# Mutations in a nanobody directed at an SH3 domain-containing protein

The site on the target, an SH3 domain-containing protein from Gammaproteobacteria, posed a problem of mixed chemistry. Its strands and loops placed aliphatic and aromatic side chains among acidic and basic ones, so a binder had to cover nonpolar surface while accommodating charges of both signs.

Target sequence: MKLSLLKLEDKISTPMKILTVIKRHQSNYPHPISFKKGDILSVGRRDEEYEGWLRVTTKDGNEGWAPEQYINVRSRYGIAMENYCAKELDTYVGEQLLVLHELNEWVWVKNSNERCGWVPLKTTK

Starting nanobody (VHH) sequence: QVQLVESGGGLVQAGDSLRLSCAASGRTDSIIVMGWFRQAPGKERERVASILVAVGSPDYADSVKGRFTISRDNAKRTLYLQMNTLKPEDTAVYYCAAKREGEPYYWGQGTQVTVSS

In silico complex, binder last:
Amino acid sequence: MKLSLLKLEDKISTPMKILTVIKRHQSNYPHPISFKKGDILSVGRRDEEYEGWLRVTTKDGNEGWAPEQYINVRSRYGIAMENYCAKELDTYVGEQLLVLHELNEWVWVKNSNERCGWVPLKTTK
Amino acid sequence: QVQLVESGGGLVQAGDSLRLSCAASGRTDSIIVMGWFRQAPGKERERVASILVAVGSPDYADSVKGRFTISRDNAKRTLYLQMNTLKPEDTAVYYCAAKREGEPYYWGQGTQVTVSS
């Protein structure tokens, strides 16, 4: 484990969590959606594979998945409660990932190249 | 399964106003975004304005902000683009576009707008 991946005086006694990739993940989203707190979003269907993910469309017409926890849903639209980016990371088996946040069976992680993105929790151990 | 027909294009002088209309038919009740795109000769098609159907929230390209207004009527079957203070660089074929969740855009046939100096 490379403890030098994280030098955080601001993280008060938070243990590092490292996951190892057991199944390759590859994203096909070349233009991941993003939004800022306060943005208005069209809200559609829920993801059937992973609970807690909503299909949303930003006002420029880009479409993607976002966690329900970040959206104040009002029927067929919602208001973003958090900044969010749907970027995913491509991974390889055996890769070690630093967990920054876990939500709805996915993890927001940092890899050894200092890149951040979402990875399905079940592809790791 | 969404048909879009544009109208209202024409030849106008710089500084004039013009209003484009787009009649939508077919499965319009599941449309989540409508918009106007334009394509000038030798250039790529670019988004001009779009609107989130559920709330009526518009978005504009920087080049048209303050001059163009996108709207829908109460029946929600017609999309409009009010174009004020037209410039020669606004000359293009204007396309109405609509999107259903998980599908590519549906396109109209386009309407020519020509702005002479």

All structures and binding outcomes described here were computed, not measured. Residues are numbered sequentially along each chain, without an antibody numbering scheme, and belong to the binder unless assigned to the target.

## S50F and V55L

Our model estimated that S50F with V55L, both in CDR2, greatly diminished binding relative to the starting design. S50 had hydrogen-bonded to the backbone of target K59, and V55 had rested on target Y77. Phenylalanine cannot make that bond, but the mutant had no reliable pose from which to assign a cause.

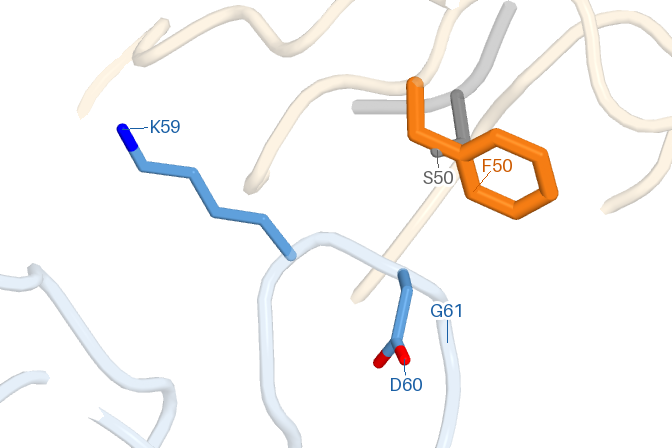
S50F beside target K59, D60 and G61, with the old side chain gray, the new one orange and target residues blue. In every panel, a dashed line is a polar contact in that particular model; only those that persist from model to model count as bonds in the text.

## L52Y and A54S

Once L52Y and A54S were introduced into CDR2, the predicted interaction weakened sharply. L52 had lain against target I40, L41 and K59, and A54 against target R76. Both mutations added hydroxyls, which can be costly to bury, although the mutant could not be placed with confidence.

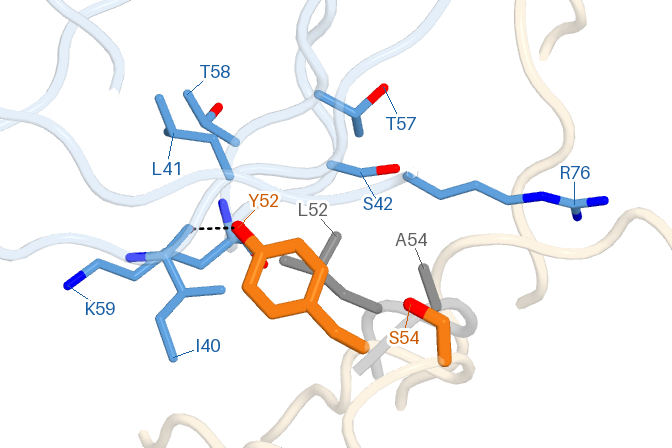
L52Y and A54S with target I40, L41, K59 and R76.

## I32Q, D59Y and E101I

For I32Q, D59Y and E101I, the computed verdict was severe impairment. I32 in CDR1 had touched target T57, while D59 in CDR2 and E101 in CDR3 had formed salt bridges with target K59 and R45, respectively. Removing both charges may have contributed. No dependable pose emerged, and the starting design remained the running best.

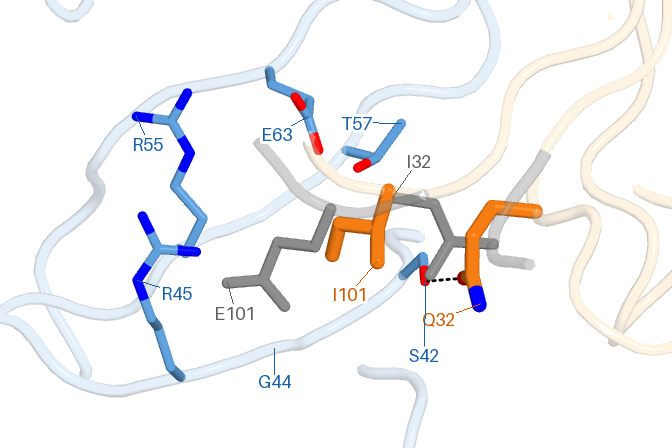
E101I and I32Q with target R45, R55, T57 and E63.

## S57P and G102D

The model estimated that S57P with G102D boosted binding. In CDR2, proline packed against target I40, which serine had only grazed. In CDR3, D102 kept the backbone hydrogen bond to target E63 and added salt bridges to target R45 and R55, plausibly outweighing repulsion from that nearby glutamate. Either mutation could have helped, and both entered the running best.

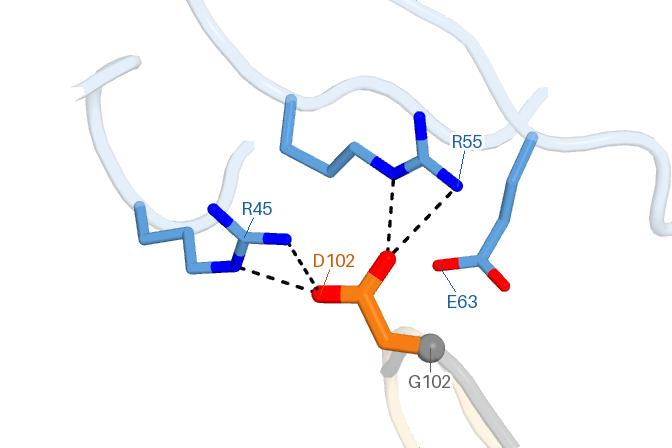
G102D with target R45, R55 and E63.

## L52I and E101Q

With L52I and E101Q in place, the modelled interaction weakened. I52 traded contacts with target T57 and T58 for target I40 and S42. Q101 still touched target R55 but lost the salt bridge and hydrogen bond to target R45. Either change could explain the decline, and neither was kept.

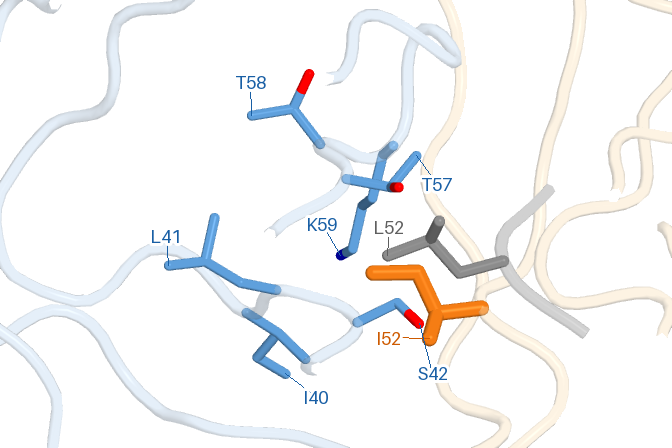
L52I with target I40, S42, T57 and T58.

## S50L and R100T

The prediction for S50L with R100T was impaired binding. L50 touched target D60 but gave up the hydrogen bond to the backbone of target K59, and I32, V33 and P57 lost their packing. CDR3 position 100 only brushed target E63 before and after, making S50L the likelier cause. The running best stood.

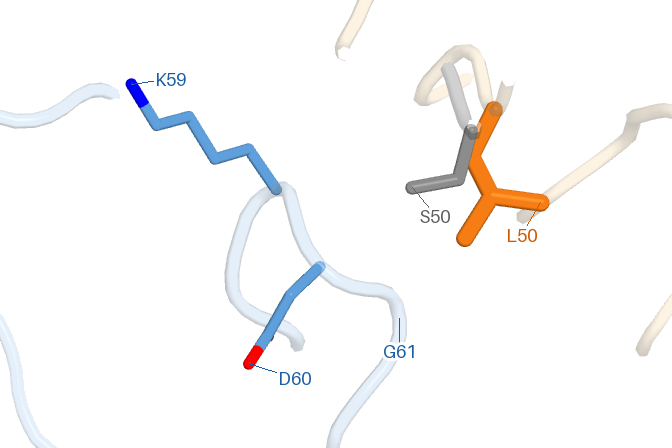
S50L with target K59, D60 and G61.

## D29S, I32V and V33A

By the model's estimate, the CDR1 mutations D29S, I32V and V33A diminished binding. Position 29 made no stable contact in either form, and V32 still reached target T57. A33, however, lost valine's contact with target G61, suggesting that alanine was too small there. The mutant was set aside.

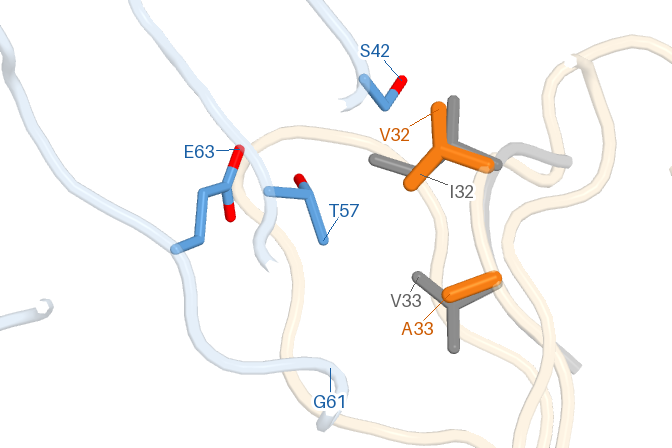
I32V and V33A with target T57 and G61.

## V33P, A54V and P57L

Once V33P, A54V and P57L were introduced, the predicted interaction strengthened. P33 touched target T57 as well as G61, V54 reached target R76 where alanine no longer held a steady contact, and L57 spanned target I40 and K59. Y105 in CDR3 also gained a hydrogen bond to the backbone of target G61. Broader nonpolar packing probably helped, and all three mutations were carried forward.

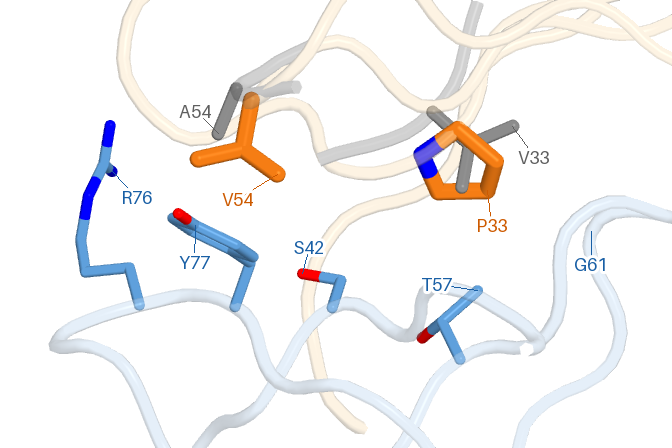
V33P and A54V with target T57, G61, R76 and Y77.

## L52F and D102M

For L52F with D102M, the computed verdict was essentially no change. F52 kept leucine's contacts and added target I40, S42 and Y77. M102 preserved the backbone hydrogen bond but replaced its salt bridges with packing against target R45, R55 and W65, while E101 regained a salt bridge to target R45. Gains and losses may have cancelled, and the running best was retained.

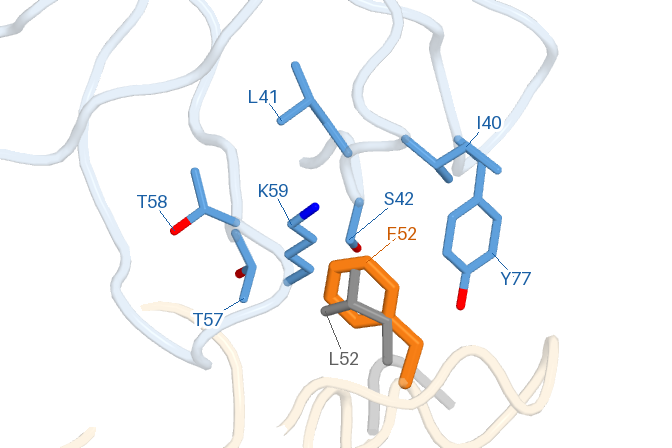
L52F with target I40, S42, K59 and Y77.

## G56D and E101W

Our model estimated that G56D with E101W boosted binding. E101 had hydrogen-bonded to the backbone of target R45 but sat near the like charge of target E63. Tryptophan instead lay across the strands, touching target S42, V43, G44, R55, V56, T57 and E63. CDR2 position 56 made no steady contact before or after, so the broad ring and relief of repulsion were the likelier explanation. Both mutations joined the running best.

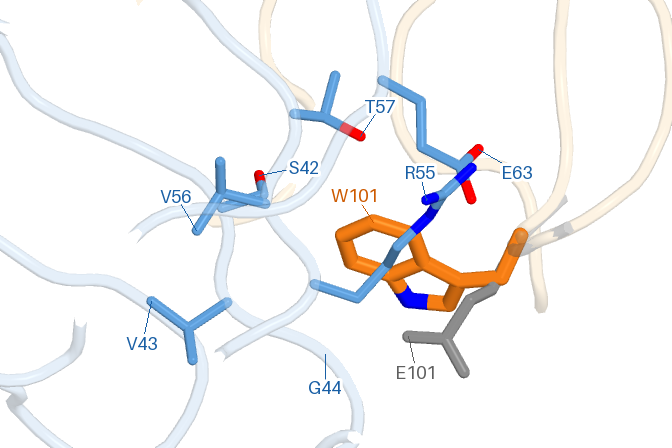
E101W with target S42 to G44, R55 to T57, and E63.

## V55M and K99I

After V55M and K99I were introduced, the modelled interaction weakened greatly. V55 had packed against target Y77, and K99 in CDR3 had formed a salt bridge with target E63. Isoleucine cannot supply that charge and methionine may have fitted poorly, but without a trustworthy pose the cause stayed unresolved. Neither was kept.

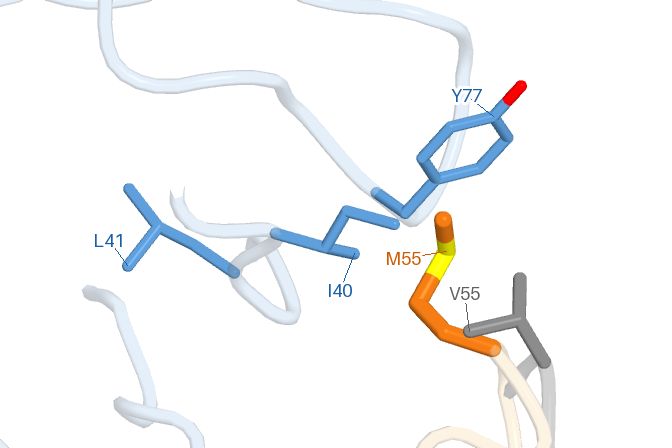
V55M, laid onto the earlier design's pose, with target I40, L41 and Y77.

## L52Y, D59V and D102E

The prediction for L52Y, D59V and D102E together was severe impairment. No pose was convincing, and the mutant was dropped. D59V removed the charge that had paired with target K59, while D102E lengthened the partner of target R45. Since phenylalanine had been accommodated at position 52, any harm from tyrosine may have come from its hydroxyl more than its ring.

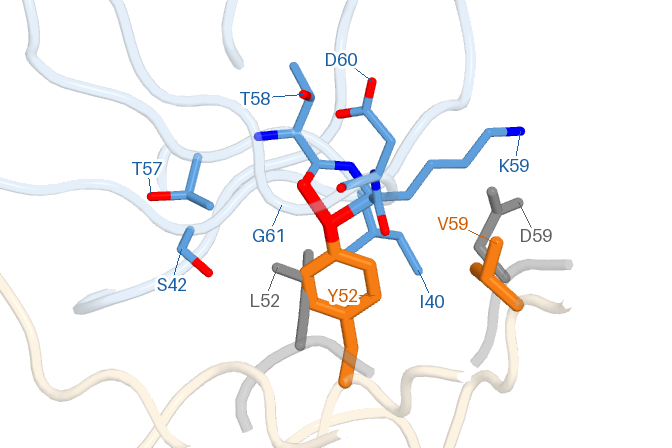
L52Y and D59V with target T57, T58, K59 and D60.

## D102E and Y105L

The model estimated that D102E with Y105L left binding about the same. E102 retained the salt bridge to target R45 and the backbone hydrogen bond to target E63. L105 lost tyrosine's bond to target G61, and D59 lost its salt bridge to target K59. These losses were apparently minor or compensated, and the running best was unchanged.

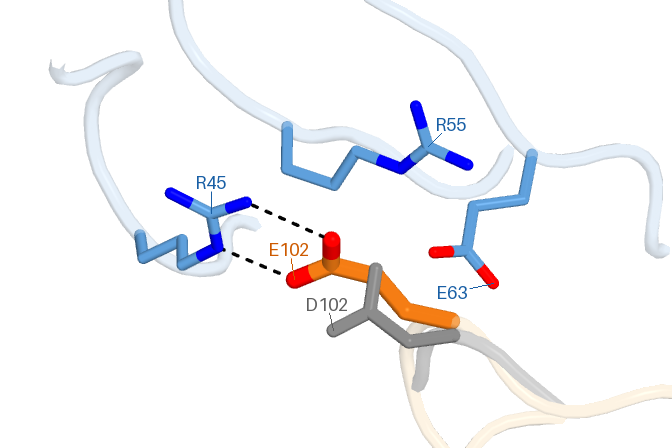
D102E with target R45, R55 and E63.

## S50I and V54T

Once S50I and V54T were introduced, the predicted interaction weakened sharply. Isoleucine removed the hydroxyl at position 50, which had bonded to the backbone of target K59. Threonine added one where valine had packed against target R76 and Y77. Either could have hurt, but the mutant gave no reliable pose and was discarded.

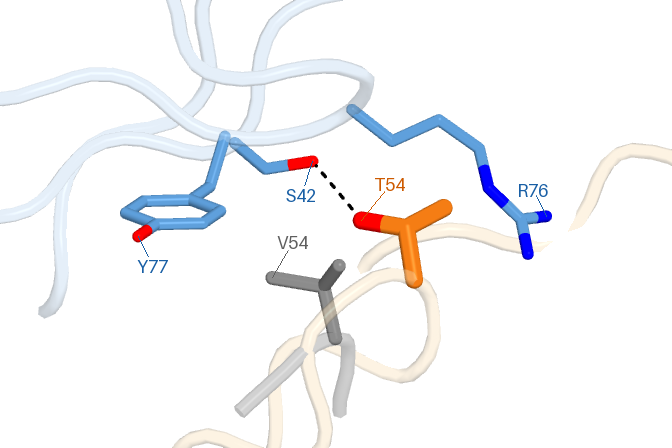
V54T with target S42, R76 and Y77.

## V54A and W101E

For V54A and W101E, both reversions to starting residues, the computed verdict was impairment. A54 lost contact with target R76 and Y77. E101 recovered its hydrogen bond to target R45, but covered much less of the strands and again approached the charge of target E63. Lost packing probably explained the result, and V54 and W101 were retained.

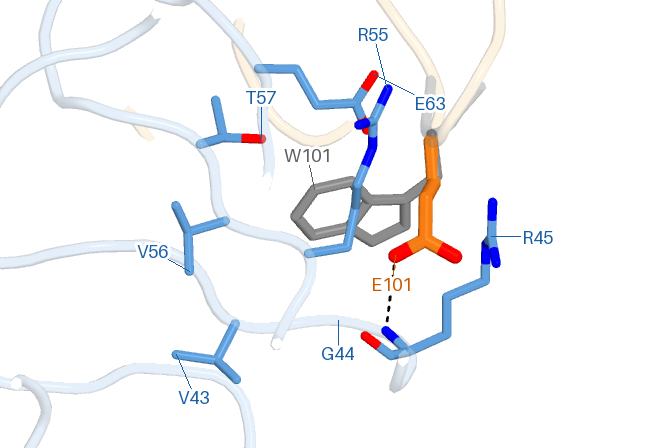
W101E with target G44, R45, R55 and E63.

## W101Q and D102A

By the model's estimate, W101Q with D102A greatly diminished binding. Q101 bonded to the backbone of target R45 but packed only against target R55. A102 kept the backbone bond to target E63 and lost the salt bridge to target R45. Removing aromatic coverage and charge pairing together probably left CDR3 poorly anchored, and neither mutation was adopted.

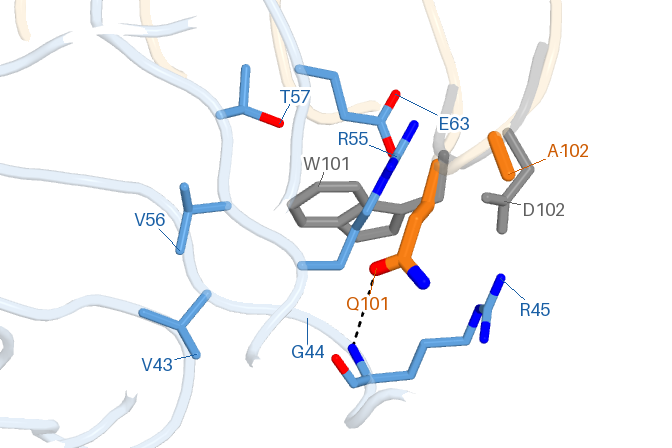
W101Q and D102A with target R45, R55, T57 and E63.

## The design with V33P, A54V, G56D, S57L, E101W and G102D

The best design overall was the one obtained on adding G56D and E101W. It had a confidently modelled interface and was predicted to bind far better than the starting nanobody.

Final sequence: QVQLVESGGGLVQAGDSLRLSCAASGRTDSIIPMGWFRQAPGKERERVASILVVVDLPDYADSVKGRFTISRDNAKRTLYLQMNTLKPEDTAVYYCAAKRWDEPYYWGQGTQVTVSS

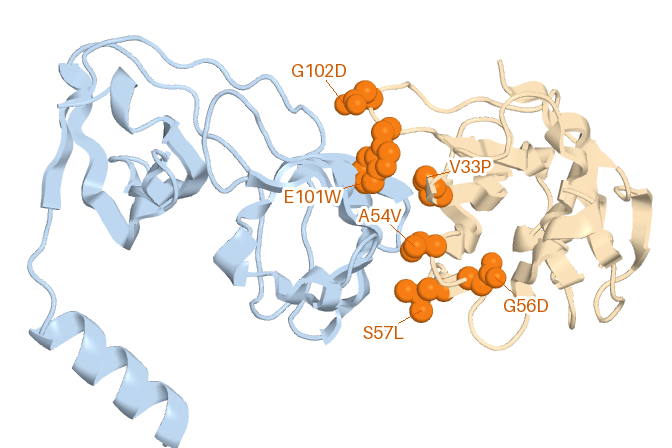
The whole final complex, with the target pale blue, the binder pale orange and side chains that differ from the start as orange spheres.

Because mutations came in groups, preferences at single positions remained inferences. In CDR3, the predictions favored tryptophan at 101, spread across the target's strands, flanked by K99 paired with target E63 and an acidic residue at 102 paired with target R45. Methionine at 102 was also tolerated alongside L52F.

Elsewhere, they favored nonpolar packing: I32 and P33 around target T57 and G61, leucine or phenylalanine at 52 against target L41 and T57 to K59, valines at 54 and 55 by target R76 and Y77, and leucine at 57 on target I40. Target K59 was met by a small hydrogen-bonding residue, S50, and an acidic one, D59. The predictions disfavored mutants that put bulky nonpolar residues at 50, added hydroxyls at 52 or 54, made 59 or 99 uncharged, or replaced W101 with a smaller polar side chain.